Our target was a copper chaperone from a bacterium of the phylum Chloroflexota, or possibly one domain of that protein. The site was a mostly helical surface with an adjoining loop, and the binder was an antibody Fv, a pair of heavy and light variable domains.

The target sequence: MQKTFTIPTISCNHCLMSIKRELKFVDGVDYIDGHVEAKTVLVSYTSDAALDQARAALAEAGYAPTN

The starting antibody: VH: EVQLVESGGGLVQPGGSLRLSCAASEFLVSRRPMSWVRQAPGKGLEWVSVIVPSGSADYADSVKGRFTISRDNSKNTLYLQMNSLRAEDTGVYYCARLGASYFDYWGQGTLVTVSS VL: DIQMTQSPSSLSASVGDRVTITCQASQDIDDELNWYQQKPGKAPKLLIFDATRLQTGVPSRFSASGSGTDFTFTISSLQPEDIATYYCHQNLQRTATFGQGTRLEIK

In silico complex, binder last:
């Protein structure tokens, strides 16, 4: 399953790298791609619980998705 | 400020067991990846284990099958259960918090001595 | 496993000297390399993360550069309080490895 997160705090390529590194420690979620200008990150996920954990991890790091 | 306080170190014979604790303040251990890192006397740092928010764990090859990382979220405390201890496990054990891919906070360490 | 080779193992320098320490990774780790300072009897302290970024509160005489496999840590003007052992650390995967350390002394 795939999800596109909209993350308004993305401003540069290092933001995408930070997001990827946060998601490394989230089970059932894999970083696929990111776009600085669109402020989006595409992930694959195995369950709604995994996706919720990804949202929580990103929010704690200052990259809270709007969706 | 974030604080990590290790305890439970001591003298133990080879083959023995010991449980280390790491009490955390100013953040929830359930929400960050947490690690143990050790240092033998006069030697460098060696990563031991990590537990991630889901509860999954990974271990260094040198400790797999003998050590178990865990946590008690109600006590905001990280643990390391060490079984089948060997002389080469002697050292100072630090708990550390991961910020993304780096250890941003460390405890003071607790000494484990494995000796006959 | 990703191995980290740190050079030199020990180093003596005078106050005011420029000090350089290197780390080499056994494979490409992008910029997932961090530098720690450990003073005698103390826990390690993060100085630099993500190859080049200075941790809050760390003096500007500390800097670092590199990406991929070759990384450099620099103290631009050595101070007496910089006596410590310095470690590089990679965390590309969930497992981590440290360099063997560089013990820095003042002549």

I'll mark the antibody's heavy and light chains with H: and L:, numbering each sequentially rather than by an antibody scheme. Residues without a prefix belong to the target. Every structure and every shift in binding here was computed, not measured.

At the start, light-chain acids faced Arg21 and Lys24, heavy-chain hydrophobic residues gathered around Phe25, and polar groups met His14, Glu22 and Asp27. Each round changed the best design so far, which I'll call the incumbent.

## Round 1

We began with H:Ala100→Thr/L:Asp50→Asn. The alanine, in CDR-H3, hydrogen-bonded to Glu22 through its backbone. The aspartate, in CDR-L2, had a hydrogen bond to His14 and a salt bridge to Arg21.

The pair was predicted to underperform the starting design. Threonine hydrogen-bonded to Glu22 and lay against Ser18 and Arg21, while asparagine merely rested on Arg21. Losing the charge was a plausible cause, though the threonine could have contributed.

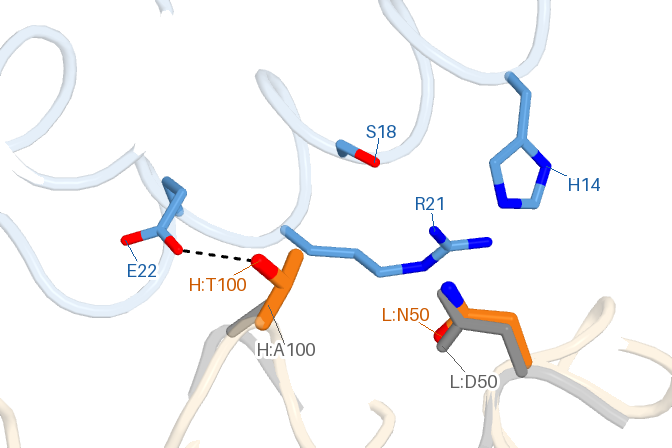
H:Ala100→Thr/L:Asp50→Asn beside His14, Ser18, Arg21 and Glu22, with old side chains gray, new ones orange and target residues blue. Throughout, dashed lines are the polar contacts of just the one model drawn; some don't hold up in repeat predictions, and the text doesn't count them.

## Round 2

Next came L:Glu32→Asp, in CDR-L1. The glutamate lay against Arg21 and formed salt bridges with it and Lys24.

This was a predicted improvement, and it became the incumbent. Aspartate made the same contacts, so they didn't explain the gain. Perhaps the shorter side chain held its charge in place with less flexibility to give up.

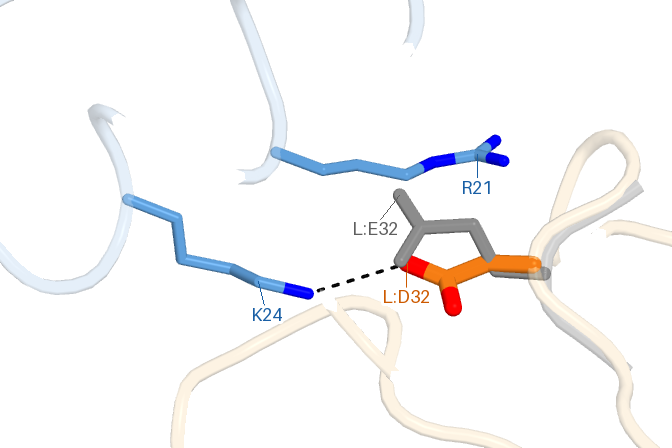
L:Glu32→Asp with Arg21 and Lys24.

## Round 3

L:Leu92→Gln changed a CDR-L3 residue that, in the incumbent, only grazed Lys24.

The model suggested that affinity stayed about where it was, and the leucine remained. Glutamine was just as peripheral, which probably explained why a polar side chain could stand in for a greasy one.

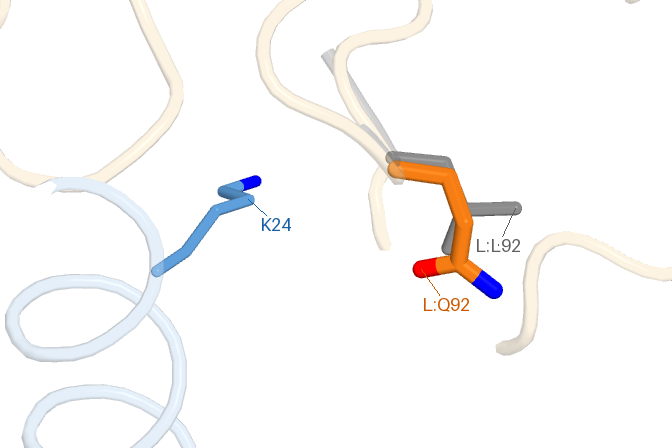
L:Leu92→Gln near Lys24.

## Round 4

H:Pro33→Leu/H:Ser54→Thr involved CDR-H1, where the proline sat against Phe25, and CDR-H2, where the serine touched and hydrogen-bonded to Asp27.

With these in place, predicted binding fell sharply. Leucine still met Phe25, but threonine left Asp27 for Gln53, and H:Arg32 lost its salt bridge to Glu22. Removing the rigid proline may have unsettled its neighbor, or threonine's extra methyl may have spoiled the fit at Asp27.

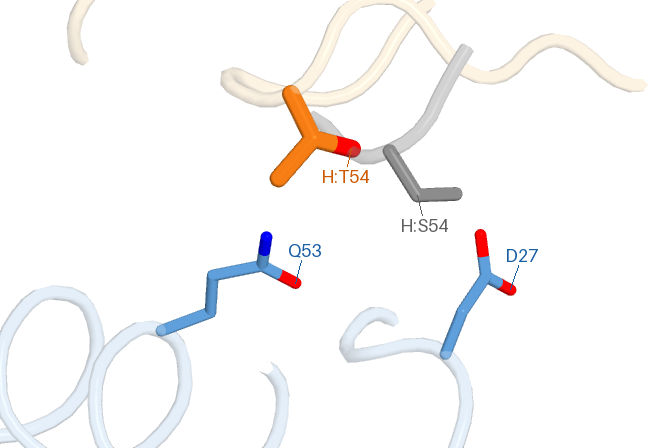
H:Ser54→Thr with Asp27 and Gln53.

## Round 5

In L:Asp30→Val/L:Asp50→Tyr, the first aspartate, in CDR-L1, just brushed Met17 and Arg21. The second was that partner of His14 and Arg21 from round 1.

The pair made predicted binding much weaker. Valine found no lasting contact, and tyrosine leaned on Arg21 without the aspartate's polar bonds. Stripping negative charge from around an arginine likely hurt, although I couldn't divide the cost between the positions.

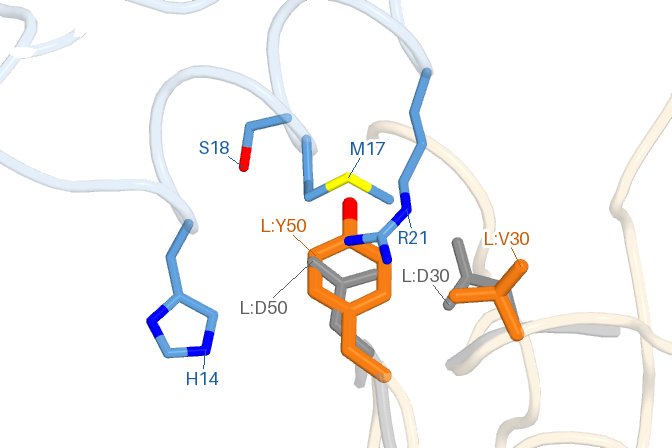
L:Asp30→Val/L:Asp50→Tyr with His14, Met17, Ser18 and Arg21.

## Round 6

L:Leu92→Tyr/L:Arg94→Val lay wholly in CDR-L3. The leucine hardly reached Lys24, whereas the arginine hydrogen-bonded to the Lys24 backbone, lay against Phe25 and formed a salt bridge with Asp27.

The thing to know here is that the modelled interaction weakened greatly. Tyrosine stayed marginal, and valine offered only packing against Lys24 and Phe25. I suspected the arginine's missing polar bonds, but this pair alone couldn't establish that.

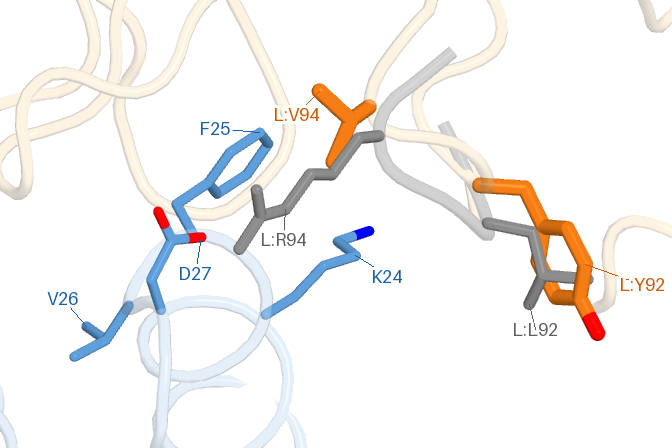
L:Leu92→Tyr/L:Arg94→Val with Lys24, Phe25, Val26 and Asp27.

## Round 7

H:Val50→Pro/H:Ser54→Asn took us back to CDR-H2. The valine made glancing contact with Phe25, and the serine hydrogen-bonded to Asp27.

In the prediction, this variant fell far short of the incumbent. The model couldn't place it reliably on the target, so there were no new contacts to read. Proline may have distorted the strand leading into the loop, or asparagine may have fitted poorly beside Asp27.

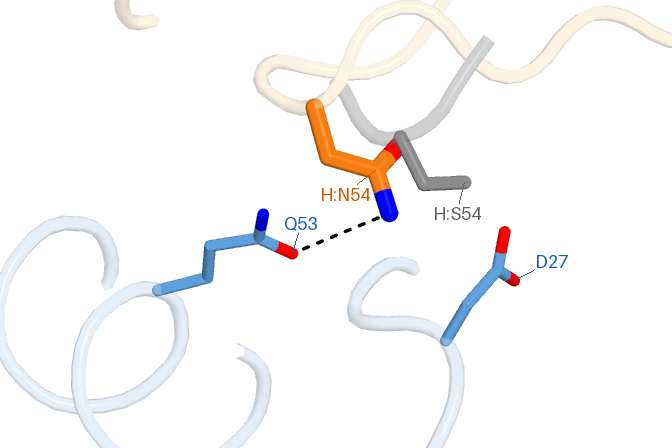
H:Ser54→Asn with Asp27 and Gln53.

## Round 8

L:Leu92→Gly/L:Gln93→Pro replaced neighboring CDR-L3 residues, both at the fringe of Lys24.

The result was a large predicted regression, with no trustworthy arrangement of the complex. Glycine loosens a backbone and proline constrains it, so together they may have reshaped the loop that presented L:Asn91 and L:Arg94 to the target.

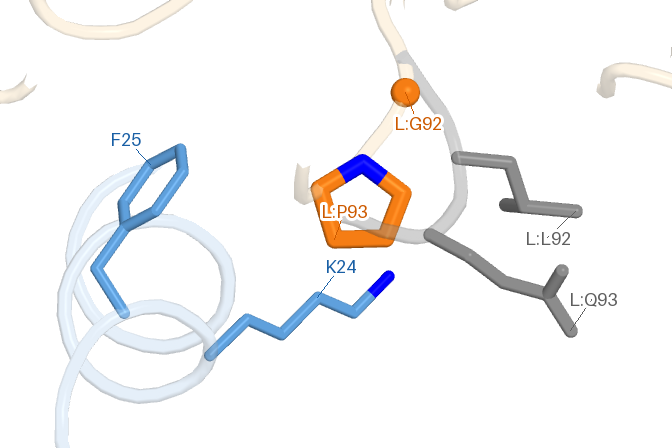
L:Leu92→Gly/L:Gln93→Pro near Lys24 and Phe25.

## Round 9

L:Arg94→Lys kept the positive charge at the position that touched Phe25, Asp27 and the Lys24 backbone.

The model suggested lower affinity than the incumbent's. Lysine preserved the Phe25 contact and the Asp27 salt bridge but lost the backbone hydrogen bond. Arginine's broad guanidinium group could apparently serve several partners at once in a way lysine's amine could not.

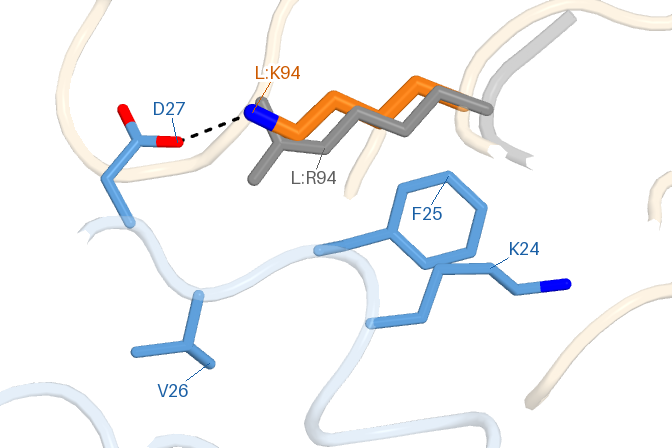
L:Arg94→Lys with Lys24, Phe25, Val26 and Asp27.

## Round 10

L:Asp32→Ala/L:Arg94→Asp changed the acid that bridged Arg21 and Lys24, along with the arginine that paired with Asp27.

With both in place, predicted binding dropped steeply, and the antibody's position became uncertain. Alanine had no charge to offer the basic pair, and the new aspartate would presumably have repelled Asp27. Either might have been enough.

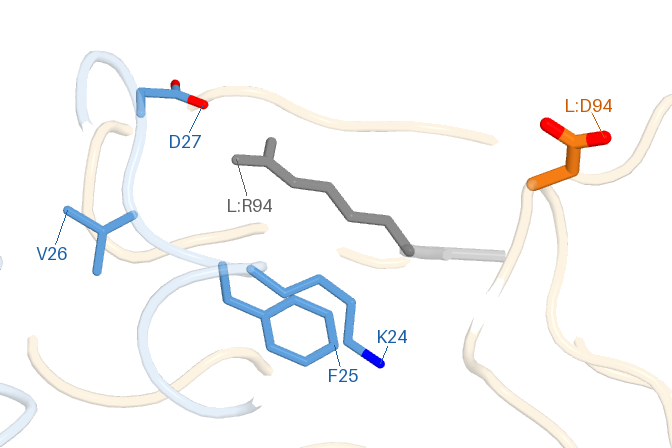
L:Arg94→Asp, with the variant laid onto the earlier design's pose, beside Lys24, Phe25, Val26 and Asp27.

## Round 11

L:Asp32→Tyr changed that same partner of Arg21 and Lys24, this time alone.

It made computed binding far weaker. Tyrosine still rested on Arg21, but the salt bridges vanished, and H:Ser101 in CDR-H3 lost its contact with Arg21. A bulky, neutral ring seemed a poor substitute for a compact acid here.

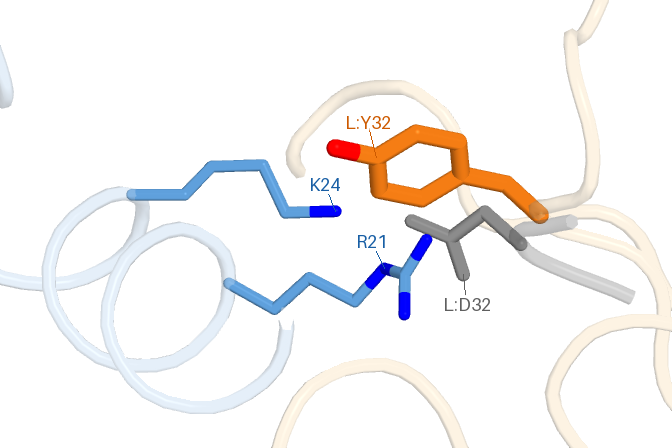
L:Asp32→Tyr with Arg21 and Lys24.

## Round 12

H:Arg32→Ala shortened a CDR-H1 side chain that formed a salt bridge with Glu22.

The point here is that the predicted interaction weakened. Alanine made no consistent contact, suggesting that reach and positive charge were useful along this acidic edge of the site.

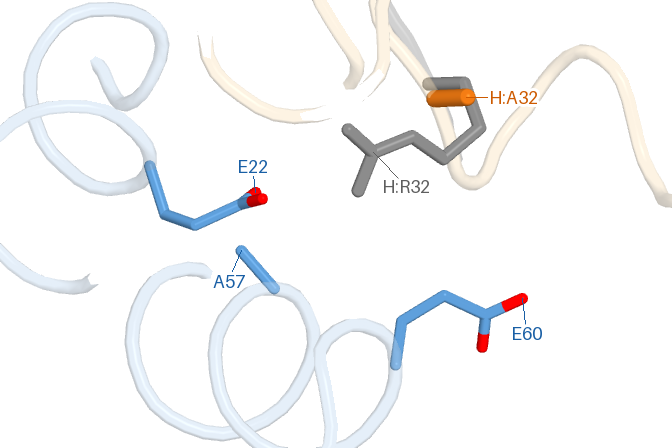
H:Arg32→Ala with Glu22, Ala57 and Glu60.

## Round 13

H:Arg32→Tyr/L:Asp31→Arg changed that Glu22 partner again, together with a CDR-L1 aspartate salt-bridged to Arg21.

The variant was predicted to underperform the incumbent. Tyrosine touched and hydrogen-bonded to Glu60, while the new arginine lay against Met17 and made a backbone hydrogen bond with Arg21. These contacts apparently didn't repay the lost charge pairing, though neither change could be blamed alone.

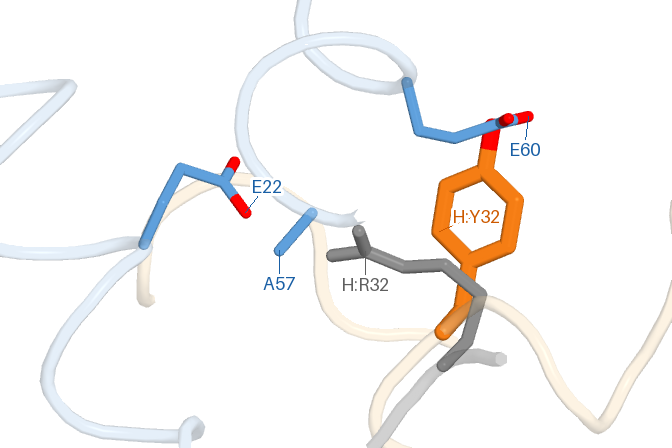
H:Arg32→Tyr with Glu22, Ala57 and Glu60.

## Round 14

In H:Val52→Ile/L:Arg53→Phe, the CDR-H2 valine sat against Phe25 and the CDR-L2 arginine against His14.

This was a predicted step up, and both changes entered the incumbent. Each new residue kept its predecessor's partner. Isoleucine's extra carbon may have filled space beside Phe25, and phenylalanine may have suited the histidine ring while removing a positive charge near a basic surface. Their separate contributions remained unknown.

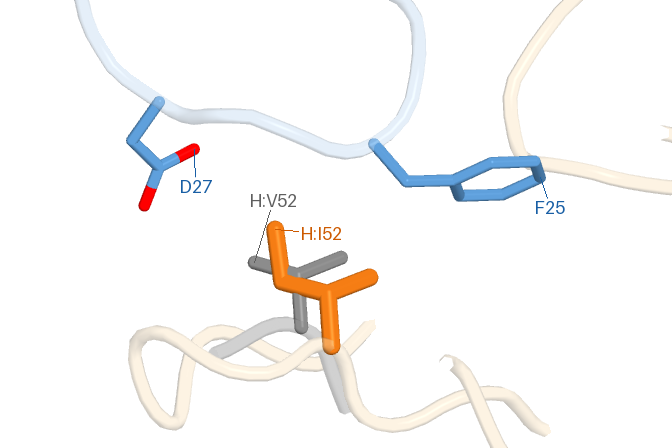
H:Val52→Ile with Phe25 and Asp27.

## Round 15

L:Asn91→Asp added an acid in CDR-L3, where the asparagine made a backbone hydrogen bond with Lys24.

The model suggested much lower affinity. That bond survived, but its surroundings shifted. H:Ser101 lost its hydrogen bond to Lys24 and touched Phe25, and L:Asp32 no longer lay against Arg21. Meanwhile L:Asp31 gained a backbone hydrogen bond with Arg21, and L:Asp50 reached Met17. Another negative charge in an already acidic region may have disrupted the network.

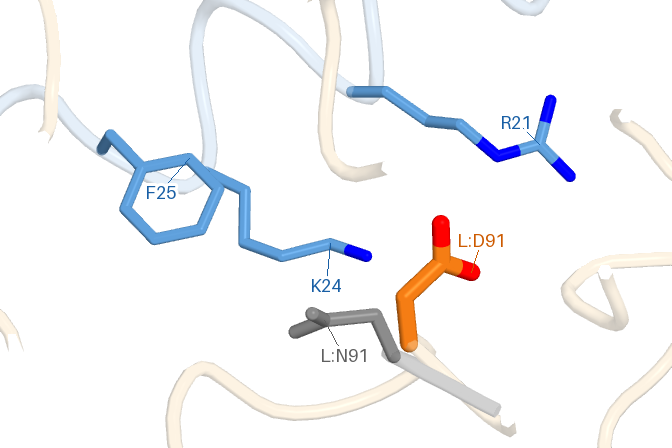
L:Asn91→Asp with Arg21, Lys24 and Phe25.

## Round 16

H:Arg31→Lys/H:Gly99→Lys changed a CDR-H1 arginine resting on Glu60 and a CDR-H3 glycine that scarcely met Glu22.

With the lysines in place, predicted binding rose, giving a new incumbent. Their own contacts resembled the old ones, but H:Arg32 switched its salt bridge from Glu22 to Glu60. That rearrangement, or the added positive charge near the glutamates, may have helped. Neither lysine was tested alone.

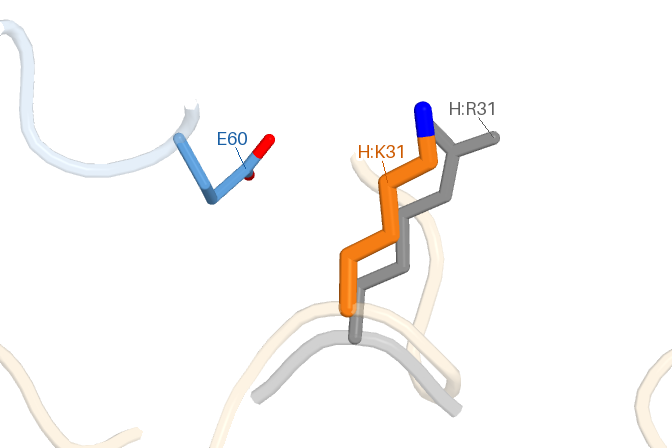
H:Arg31→Lys beside Glu60.

## Round 17

L:Arg94→Asn put a short, neutral side chain in place of the arginine spanning Lys24, Phe25 and Asp27.

It made predicted binding much weaker, so the incumbent stood. Asparagine held no stable contact, and H:Ser101 slipped away from Arg21, although H:Ser54 gained packing against Asp27. Asparagine probably lacked both the length and the charge for this position.

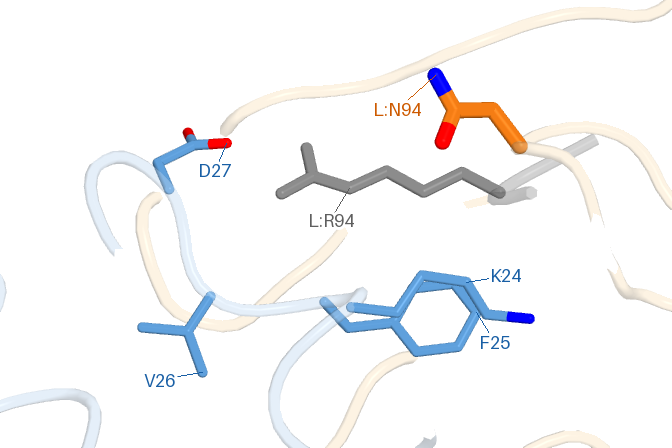
L:Arg94→Asn with Lys24, Phe25, Val26 and Asp27.

## What the predictions favored

The best design was the one from round 16, carrying L:Glu32→Asp, H:Val52→Ile/L:Arg53→Phe and H:Arg31→Lys/H:Gly99→Lys. It was predicted to bind far better than the start, with a confidently modelled interface.

Its sequence: VH: EVQLVESGGGLVQPGGSLRLSCAASEFLVSKRPMSWVRQAPGKGLEWVSVIIPSGSADYADSVKGRFTISRDNSKNTLYLQMNSLRAEDTGVYYCARLKASYFDYWGQGTLVTVSS VL: DIQMTQSPSSLSASVGDRVTITCQASQDIDDDLNWYQQKPGKAPKLLIFDATFLQTGVPSRFSASGSGTDFTFTISSLQPEDIATYYCHQNLQRTATFGQGTRLEIK

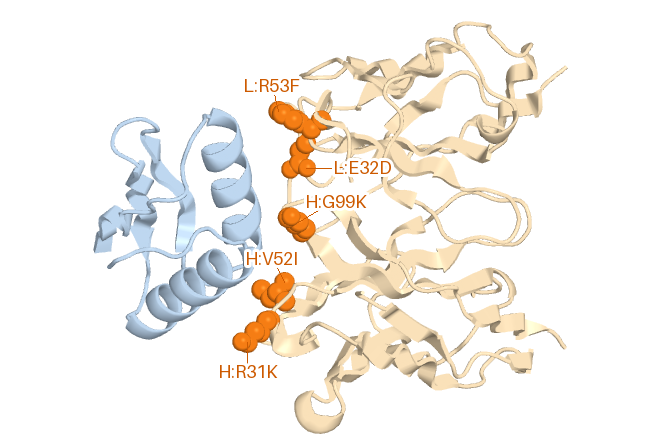
The whole final complex, with the target pale blue, the antibody pale orange and side chains that differ from the start as orange spheres.

So what did this target want? Around Arg21 and Lys24, the predictions favored well-placed acids. The clearest case was L:Asp32, which beat both glutamate and tyrosine. L:Asp31 and L:Asp50 also paired with Arg21, though they were only ever replaced alongside other changes. L:Asn91 was better left neutral, with H:Ser101 hydrogen-bonding to Lys24.

Across Lys24, Phe25 and Asp27, the predictions favored arginine at L:94, where even lysine fell short. The small hydroxyl side chains of H:Ser54 and H:Ser56 also bonded to Asp27. Toward Glu22 and Glu60, the preference was for positive charge, notably H:Arg32, with the H:Ala100 backbone holding Glu22.

The rings had hydrophobic partners in the best design: H:Pro33, H:Ile52 and H:Leu98 around Phe25, and L:Phe53 and the framework residue L:Phe49 against His14.

The predictions argued against trading salt bridges for packing, against adding an acid simply because a lysine was near, and, more tentatively, against moving prolines into or out of the binding loops. They favored keeping the charge pairs and refining the fit around them.